Interface mutations in an antibody Fv designed against a bacterial PAS domain S-box protein

Target, a bacterial PAS domain S-box protein (possibly a single domain of it): MQNELLSEAILDQIADAVIYADRSGDIARWNRASVAMFGFSSEEALGQRLDLIIPEHLRAPHWRGFDAAMSTAVMKLQGRPTLTQALHKSGRKLYVEMTFALVKGDDDNVLGAVAMARDVTERIERERSAARTT

Starting Fv: VH: QVQLVQSGAEVKKPGASVKVSCKASGYFFTRYYINWMRQAPGQGLEWMGWIYPKTGYAKYADKFQGRVTFTLDTSISTAYMELSRLRSDDTAVYYCARKDVTLNGLDYWGQGTLVTVSS VL: DVVMTQSPLSLPVTLGQPASISCRSSQSLPSSGRPPRLHWYLQKPGQSPQLLIYKVSNRASGVPDRFSGSGSGTDFTLKISRVEAEDVGVYYCMQNTHYPPTFGQGTKLEIK

Modelled complex:
């Protein structure tokens, strides 16, 4: 019980966004950093599909990869930082670096997936601006 | 075998609260959402919200926000729904149901609990 | 909220004959390469609802193959190829593609 309270505090207070989705891709954990990064409150995000933050053109490929990971219990991108686009609640485009892991139960059954996301929008925009001037 | 067994029927006066229990057996309680629905006499089904035992997080339908609370006792695999400030139009059969995260459907339902609110 | 509209609301059927129940949603149930989360339940007289069909067309465990589901977009159908006496009750469609989950108003199937 104390370990669960500490674990919840750690996940909620870690500086990067932490998003957990169940096997169906429904958001089941949305930490404080996720609120700050994406603009959706925990109440707004819990129970929603990950489409909530995925641009329309990226949804089909995202779901193909997600569903493959759930069915094969293998996540090809596990641990690798991946740059992608996301949406803020306001509609503003974000560039995020994400890492992914599968979450498995005691019987090796896949329960869902967890992602950590870091907002790198300012870095990407600065790099693009600098490239244009050189 | 998967089973959800609810507490017995209740009669309440307006302004009171009711707490309905839903005891689960035959599966890993923390792996499935528990959804709550109600059905007024002669009416259809109305979704009230869910609780996820793995995280303890709950989501409430807007209509019930502020009046309903979902809680758990995971040591006895039991979910609870408490509805406060009861009105006569809260008279209904209240159901718990398990949601499978692969099916996304409500695959096992409790037997229902009749709550009657009358003065 | 997504409104689910069933037709007919009352469905008298002769034993052994087919039956069909329509469910229309007020918004498209987008799939993104996945089945929409459109489910069918049967509530037999005096019982709690039971899952028949999940994600448009998949039969739940123990459901006879005379039950089938189909549809896409906003239009979904439950079919019973040959109605039996045990099929009497109220049929509900439900979507949980969009928040919040919503049910149709029900179709009462009776033997005439």
């Amino acid at each position: 019980m104390q370990n669960e309270l500490l674990s919840e505090a750690i996940l909620d207070q870690i500086a990067d966004a932490v998003i957990y989705a169940d096997r169906s891709g429904d958001i089941a954990r949305w930490n404080r950093a996720s609120v700050a990064m994406f603009g959706f409150s925990s109440e707004e995000a819990l129970g929603q599909r990950l489409d909530l933050i995925i641009p329309e053109h990226l949804r089909a490929p995202h779901w193909r990869g997600f569903d493959a990971a759930m069915s094969t219990a293998v996540m090809k991108l596990q641990g690798r930082p991946t740059l992608t686009q996301a949406l803020h609640k306001s509609g503003r485009k974000l560039y995020v670096e994400m890492t992914f892991a599968l979450v498995k139960g005691d019987d090796d059954n896949v329960l869902g997936a967890v992602a950590m996301a870091r907002d790198v929008t300012e870095r990407i925009e600065r790099e693009r601006s600098a490239a244009r001037t050189t | 075998q998967v089973q959800l067994v609810q507490s017995g029927a209740e009669v309440k006066k307006p302004g009171a609260s009711v707490k309905v229990s839903c005891k689960a057996s035959g599966y890993f309680f923390t792996r499935y959402y528990i959804n709550w629905m109600r059905q007024a006499p002669g009416q259809g089904l109305e979704w009230m919200g869910w609780i996820y035992p793995k995280t303890g997080y709950a989501k409430y339908a807007d209509k019930f926000q502020g009046r309903v609370t979902f809680t758990l006792d995971t040591s006895i695999s039991t979910a609870y729904m408490e509805l406060s400030r009861l009105r006569s139009d809260d008279t209904a059969v209240y159901y718990c149901a398990r949601k499978d995260v692969t099916l996304n459907g409500l695959d096992y339902w409790g037997q229902g609990t009749l709550v009657t609110v009358s003065s | 909220d997504v409104v689910m509209t069933q037709s007919p609301l009352s469905l008298p059927v002769t034993l052994g004959q087919p039956a069909s129940i329509s469910c229309r949603s007020s918004q498209s149930l987008p799939s993104s390469g996945r089945p929409p989360r459109l489910h069918w339940y049967l509530q037999k007289p005096g019982q709690s609802p039971q899952l028949l069909i999940y994600k448009v067309s998949n039969r739940a465990s123990g459901v006879p193959d005379r039950f089938s589901g189909s549809g896409s977009g906003t239009d979904f159908t439950l079919k019973i190829s040959r109605v039996e006496a045990e099929d009497v009750g109220v049929y509900y469609c439900m979507q949980n593609t969009h928040y919040p989950p919503t049910f149709g108003q029900g179709t009462k199937l009776e033997i005439k």

The site centers on target Asp22, Arg23, Ser24 and Asp26, a polar stretch spanning a short loop. In the starting design, VH Tyr33, Thr102 and Asn104 hydrogen-bond to the first three, respectively, while VH Lys99 and VL Arg37 form salt bridges with the fourth. Around this center, CDR-H2 covers target Ala28, Leu46 and Gly47, CDR-H1 reaches target Asp107 and Leu111, and CDR-L1 meets target Trp63 and Asp67.

Binder residues are marked VH or VL and numbered sequentially along each chain. All structures here are modeled, so every effect on binding is a prediction rather than a measurement.

The mutant VH p.Tyr33Phe/p.Val101Leu is expected to be a far weaker binder than the starting design. No reliable bound position emerges for it. Phenylalanine lacks the hydroxyl that bonds to target Asp22, and leucine may fit poorly where valine rests against target Asp22 and Arg23. Either mutation could be responsible, and neither is kept.

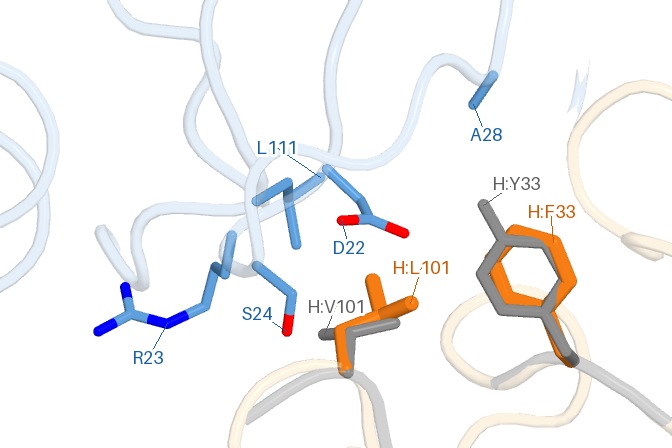
VH p.Tyr33Phe/p.Val101Leu laid onto the earlier design's pose near target Asp22, Arg23 and Ser24, with old side chains gray, new ones orange and target residues blue. Each close-up shows one of several predicted models, with close polar atoms joined by dashes; the text follows the consensus of the predictions, so the two can differ.

Combining VH p.Trp50Glu with VL p.Arg37Glu is expected to hurt severely, so the starting design stands. The complex cannot be modeled with confidence. VH Trp50 originally lies against target Leu46 and Gly47, while VL Arg37 pairs with target Asp26, bonds to the Ser24 backbone and leans on Arg49. The glutamates remove an aromatic surface and put a negative charge near target Asp26, both plausible costs.

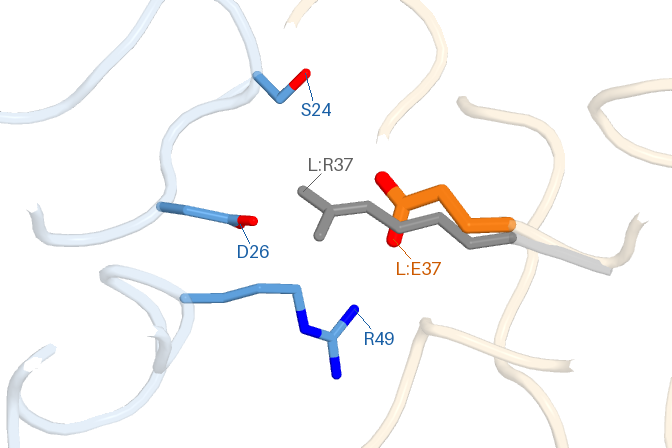
VL p.Arg37Glu superimposed on the earlier design's pose, with target Ser24, Asp26 and Arg49.

VH p.Thr55Val/p.Thr102Asp is expected to help, and this mutant becomes the best design so far. In CDR-H2, threonine only grazes target Ala28 and Arg29, whereas valine packs against Arg29. In CDR-H3, aspartate turns a hydrogen bond with target Arg23 into a salt bridge. VL Arg37 also gains a hydrogen bond to target Ser24, while the bonds from VH Tyr57 to target Glu8 and from the VH Val101 backbone to target Ser24 disappear. Better charge pairing and closer packing may both contribute.

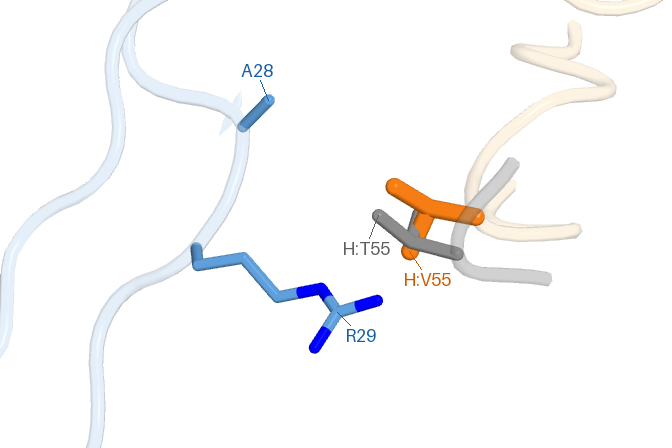
VH p.Thr55Val beside target Ala28 and Arg29.

Against this new best, VH p.Trp50Asn/p.Lys99Arg is expected to be a weaker binder and is set aside. Arginine keeps the salt bridge to target Asp26, adds one to Asp22 and hydrogen-bonds to Ser24, against which VH Val101 now packs. However, asparagine loses the tryptophan's contact with target Gly47, and VH Asn104 and VL Arg37 each give up a hydrogen bond to target Ser24. The added polar contacts apparently do not offset these losses.

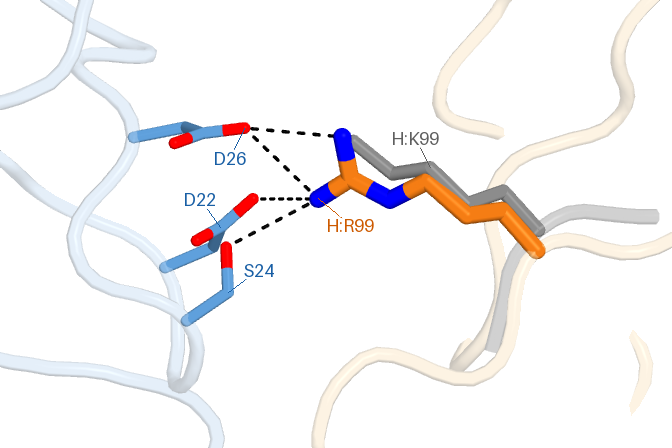
VH p.Lys99Arg with target Asp22, Ser24 and Asp26.

For VL p.Arg34Thr/p.Tyr99Glu, much weaker binding is expected, and the pair is dropped. Its placement on the target is uncertain. VL Arg34 normally bonds to the target Ser24 backbone, lies against Trp63 and pairs with Asp67, a span that a short, neutral threonine is unlikely to cover. VL Tyr99, in CDR-L3, only brushes target Gln48, which makes the lost arginine the likelier cause, although the glutamate may contribute.

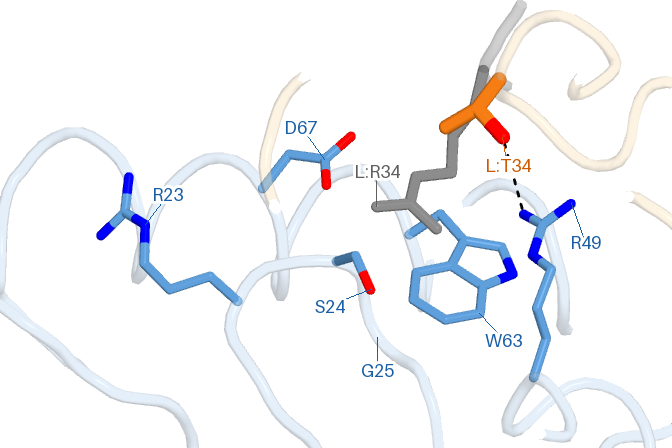
VL p.Arg34Thr near target Ser24, Trp63 and Asp67.

VH p.Trp50His together with VL p.Tyr99Asn is expected to hurt, leaving the best design so far unchanged. Asparagine packs against target Gln48 and hydrogen-bonds to it, but histidine does not maintain the contact with target Gly47. Farther away, VH Arg31 lets go of target Asp107 and Leu111, and VH Tyr33 loses its bond to target Asp22. The large indole may help seat the heavy chain, though each of its replacements comes with another mutation.

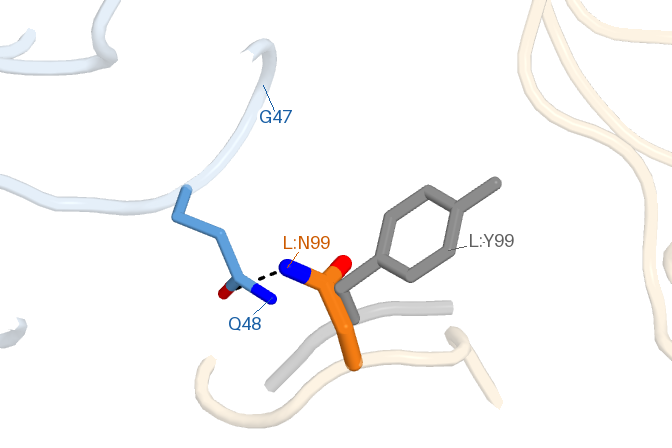
VL p.Tyr99Asn beside target Gly47 and Gln48.

The mutant carrying VH p.Asn104Ser and VL p.Tyr99Phe is expected to be a weaker binder and is not retained. The shorter serine barely reaches target Ser24, to which asparagine hydrogen-bonds, while phenylalanine skims target Gln48 much as tyrosine does. Bonds from VH Tyr33 to target Asp22 and from VL Arg37 to target Ser24 are also lost, suggesting a loosened polar network around the central loop.

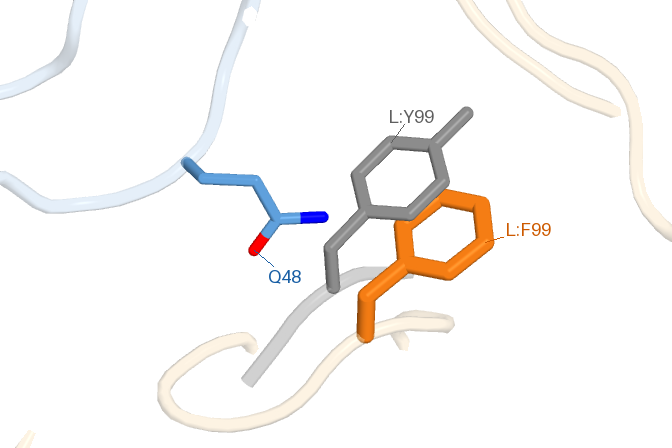
VL p.Tyr99Phe next to target Gln48.

VH p.Val55Pro is expected to make little difference, and valine stays. Proline makes only glancing contact with target Arg29. Packing of VH Arg31 on target Leu111 and of VH Tyr52 on target Ala28 is lost, as is the bond from VH Tyr33 to target Asp22. A new salt bridge between VH Lys54 and target Glu4 may compensate, but the contacts do not fully explain the even outcome.

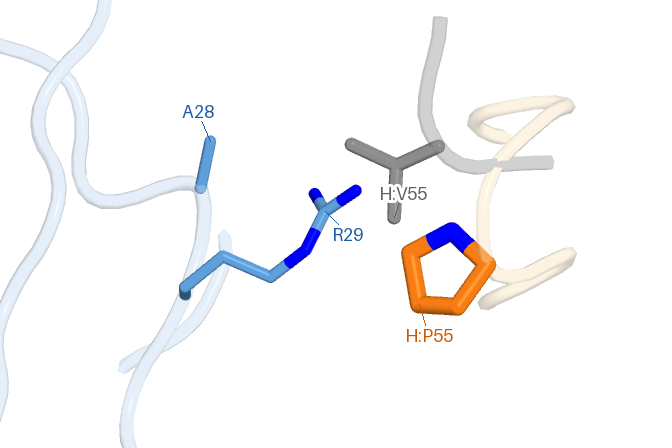
VH p.Val55Pro with target Ala28 and Arg29.

With VH p.Phe28Thr, binding is expected to remain about the same, and the mutation is not adopted. This CDR-H1 phenylalanine sits at the edge of the interface, just brushing target Asp107, and threonine makes no lasting target contact. The ring therefore seems to contribute little.

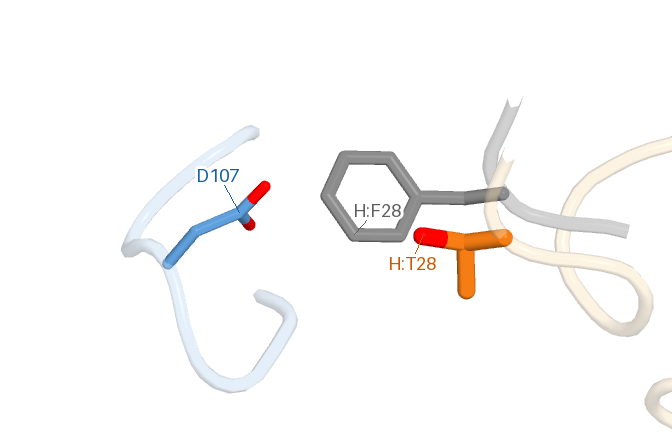
VH p.Phe28Thr near target Asp107.

The single mutation VL p.Arg37Lys is expected to hurt greatly and is discarded. The modeling finds no convincing bound arrangement. Arginine here hydrogen-bonds to both the backbone and side chain of target Ser24, pairs with Asp26 and rests against Arg49. Lysine preserves the charge but lacks the broad, flat guanidinium group, so the position probably depends on arginine's shape and hydrogen-bonding geometry as well.

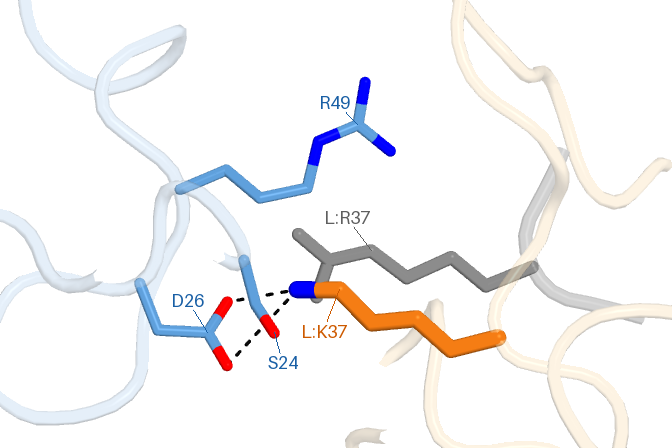
VL p.Arg37Lys with target Ser24, Asp26 and Arg49.

VL p.Arg34Tyr is expected to give a far weaker binder, and arginine is kept. No dependable complex is obtained. Tyrosine could in principle lie against target Trp63, but it cannot form the salt bridge to Asp67 and may miss the Ser24 backbone. Tested alone, this mutation supports the inference that VL position 34 needs reach and positive charge together.

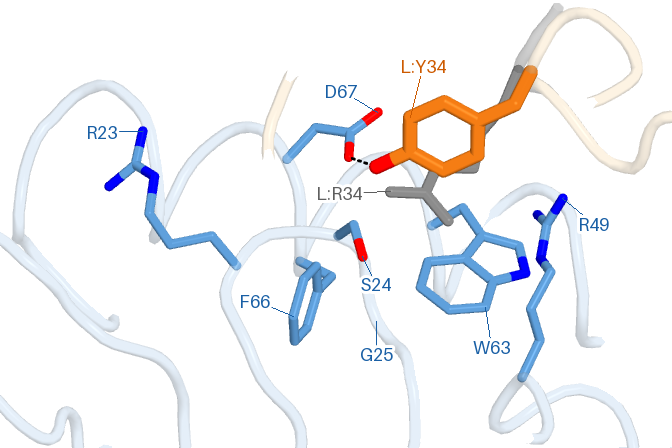
VL p.Arg34Tyr among target Ser24, Trp63, Phe66 and Asp67.

VH p.Val101Gln is expected to give a stronger binder and joins the best design so far. In this background, valine only lightly touches target Asp22, Arg23 and Ser24. Glutamine packs against the first two and hydrogen-bonds to the Arg23 backbone, so its length and amide tip appear to suit this polar loop. VH Tyr57 also gains packing on target Ala28 and a bond to the Ile27 backbone. VH Asn104 and VL Arg37 each lose a hydrogen bond to target Ser24, suggesting that those particular bonds are dispensable.

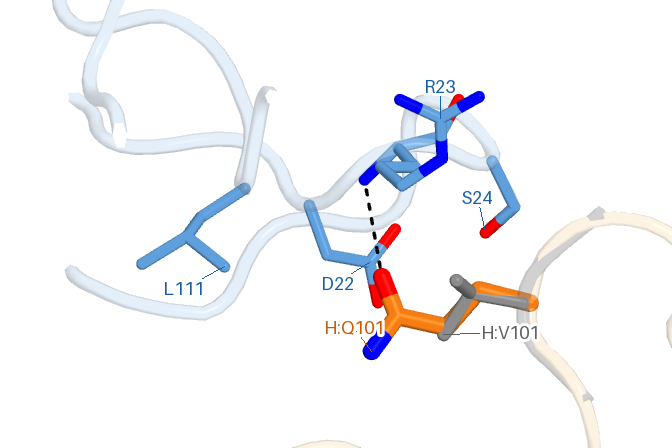
VH p.Val101Gln beside target Asp22, Arg23 and Ser24.

No appreciable change is expected from VL p.Tyr99His, and tyrosine remains. Both rings barely reach target Gln48, and no contacts shift elsewhere, consistent with a peripheral position.

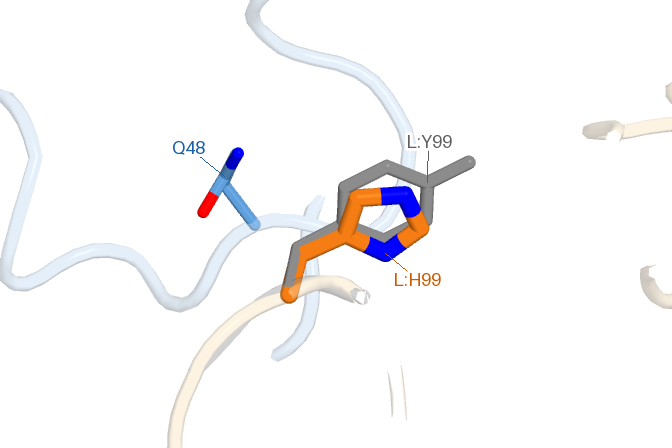
VL p.Tyr99His next to target Gln48.

The CDR-H1 pair VH p.Phe28Asn/p.Arg31Tyr is expected to help, and both mutations are carried forward. Tyrosine exchanges arginine's salt bridge with target Asp107 for a hydrogen bond and packs across Asp107, Asn109 and Leu111. Asparagine just reaches target Asp107, where phenylalanine no longer has a steady contact. VH Lys54 also settles against target Leu111, while VH Tyr57 loses its bond to the target Ile27 backbone. The tyrosine's wider coverage is a plausible explanation, but its effect is not isolated.

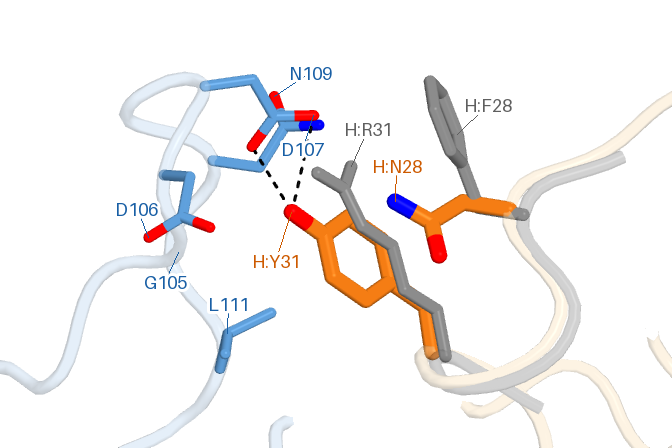
VH p.Phe28Asn/p.Arg31Tyr with target Asp107, Asn109 and Leu111.

Pairing VH p.Gln101Thr with VL p.Ser32Lys is expected to hurt substantially, and neither is kept. The mutant cannot be placed reliably on the target. Threonine is probably too short to reproduce glutamine's packing and its bond to the target Arg23 backbone. VL Ser32 lies just within reach of target Asp51, Arg59, Ala60 and Trp63, where a long, positive lysine could crowd the surface or repel Arg59. The two effects cannot be separated.

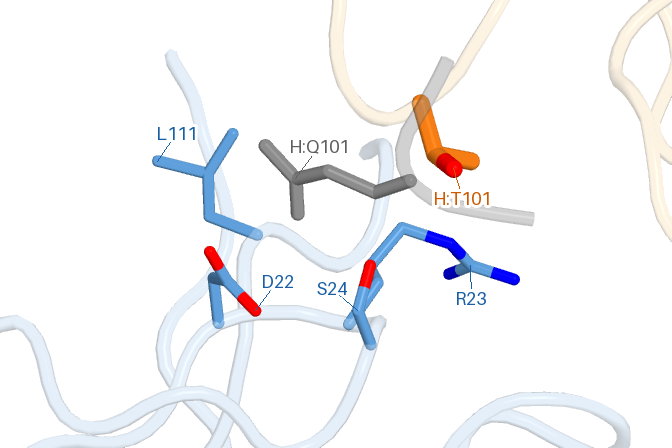
VH p.Gln101Thr near target Asp22, Arg23 and Ser24.

The best design overall carries VH p.Phe28Asn/p.Arg31Tyr/p.Thr55Val/p.Val101Gln/p.Thr102Asp with an unchanged VL. It is expected to be a far stronger binder than the starting design, and its interface is modeled with confidence.

Final Fv: VH: QVQLVQSGAEVKKPGASVKVSCKASGYNFTYYYINWMRQAPGQGLEWMGWIYPKVGYAKYADKFQGRVTFTLDTSISTAYMELSRLRSDDTAVYYCARKDQDLNGLDYWGQGTLVTVSS VL: DVVMTQSPLSLPVTLGQPASISCRSSQSLPSSGRPPRLHWYLQKPGQSPQLLIYKVSNRASGVPDRFSGSGSGTDFTLKISRVEAEDVGVYYCMQNTHYPPTFGQGTKLEIK

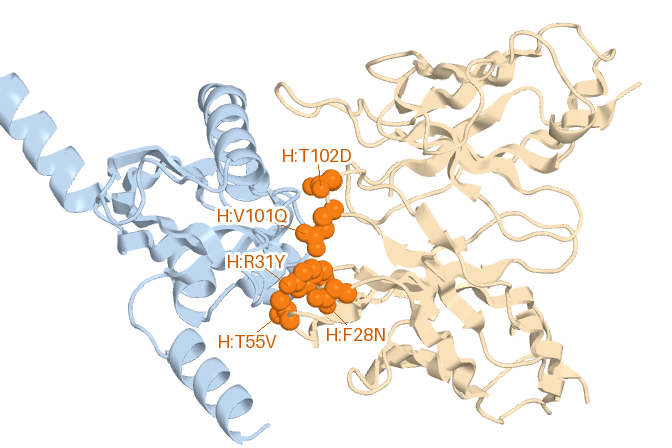
The whole final complex, with the target pale blue, the binder pale orange and side chains that differ from the start as orange spheres.

The predictions favor a binder that surrounds the target's Asp22 to Asp26 stretch with matching charges and hydrogen bonds. The clearest preferences are for arginine at VL 37, facing target Ser24 and Asp26, arginine at VL 34, spanning target Ser24, Trp63 and Asp67, and glutamine at VH 101, reaching the target Arg23 backbone. VH Tyr33, Lys99 and Asp102 complete this center by engaging target Asp22, Asp26 and Arg23, respectively, although their support comes from paired mutations.

Around the center, the favored design offers broad aromatic surfaces, with VH Trp50 on target Gly47, VH Tyr52 and Tyr57 on target Ala28, and VH Tyr31 across target Asp107, Asn109 and Leu111. VH Lys59 pairs with target Glu43, and VH Val55 now rests on target Tyr20. VH 28, VH 55 and VL 99 tolerate some variation. The predictions argue against replacing VL Arg34 or Arg37, even with lysine in the latter case. More tentatively, they disfavor a smaller side chain at VH 50, loss of the hydroxyl at VH 33, leucine or threonine at VH 101, and lysine at VL 32.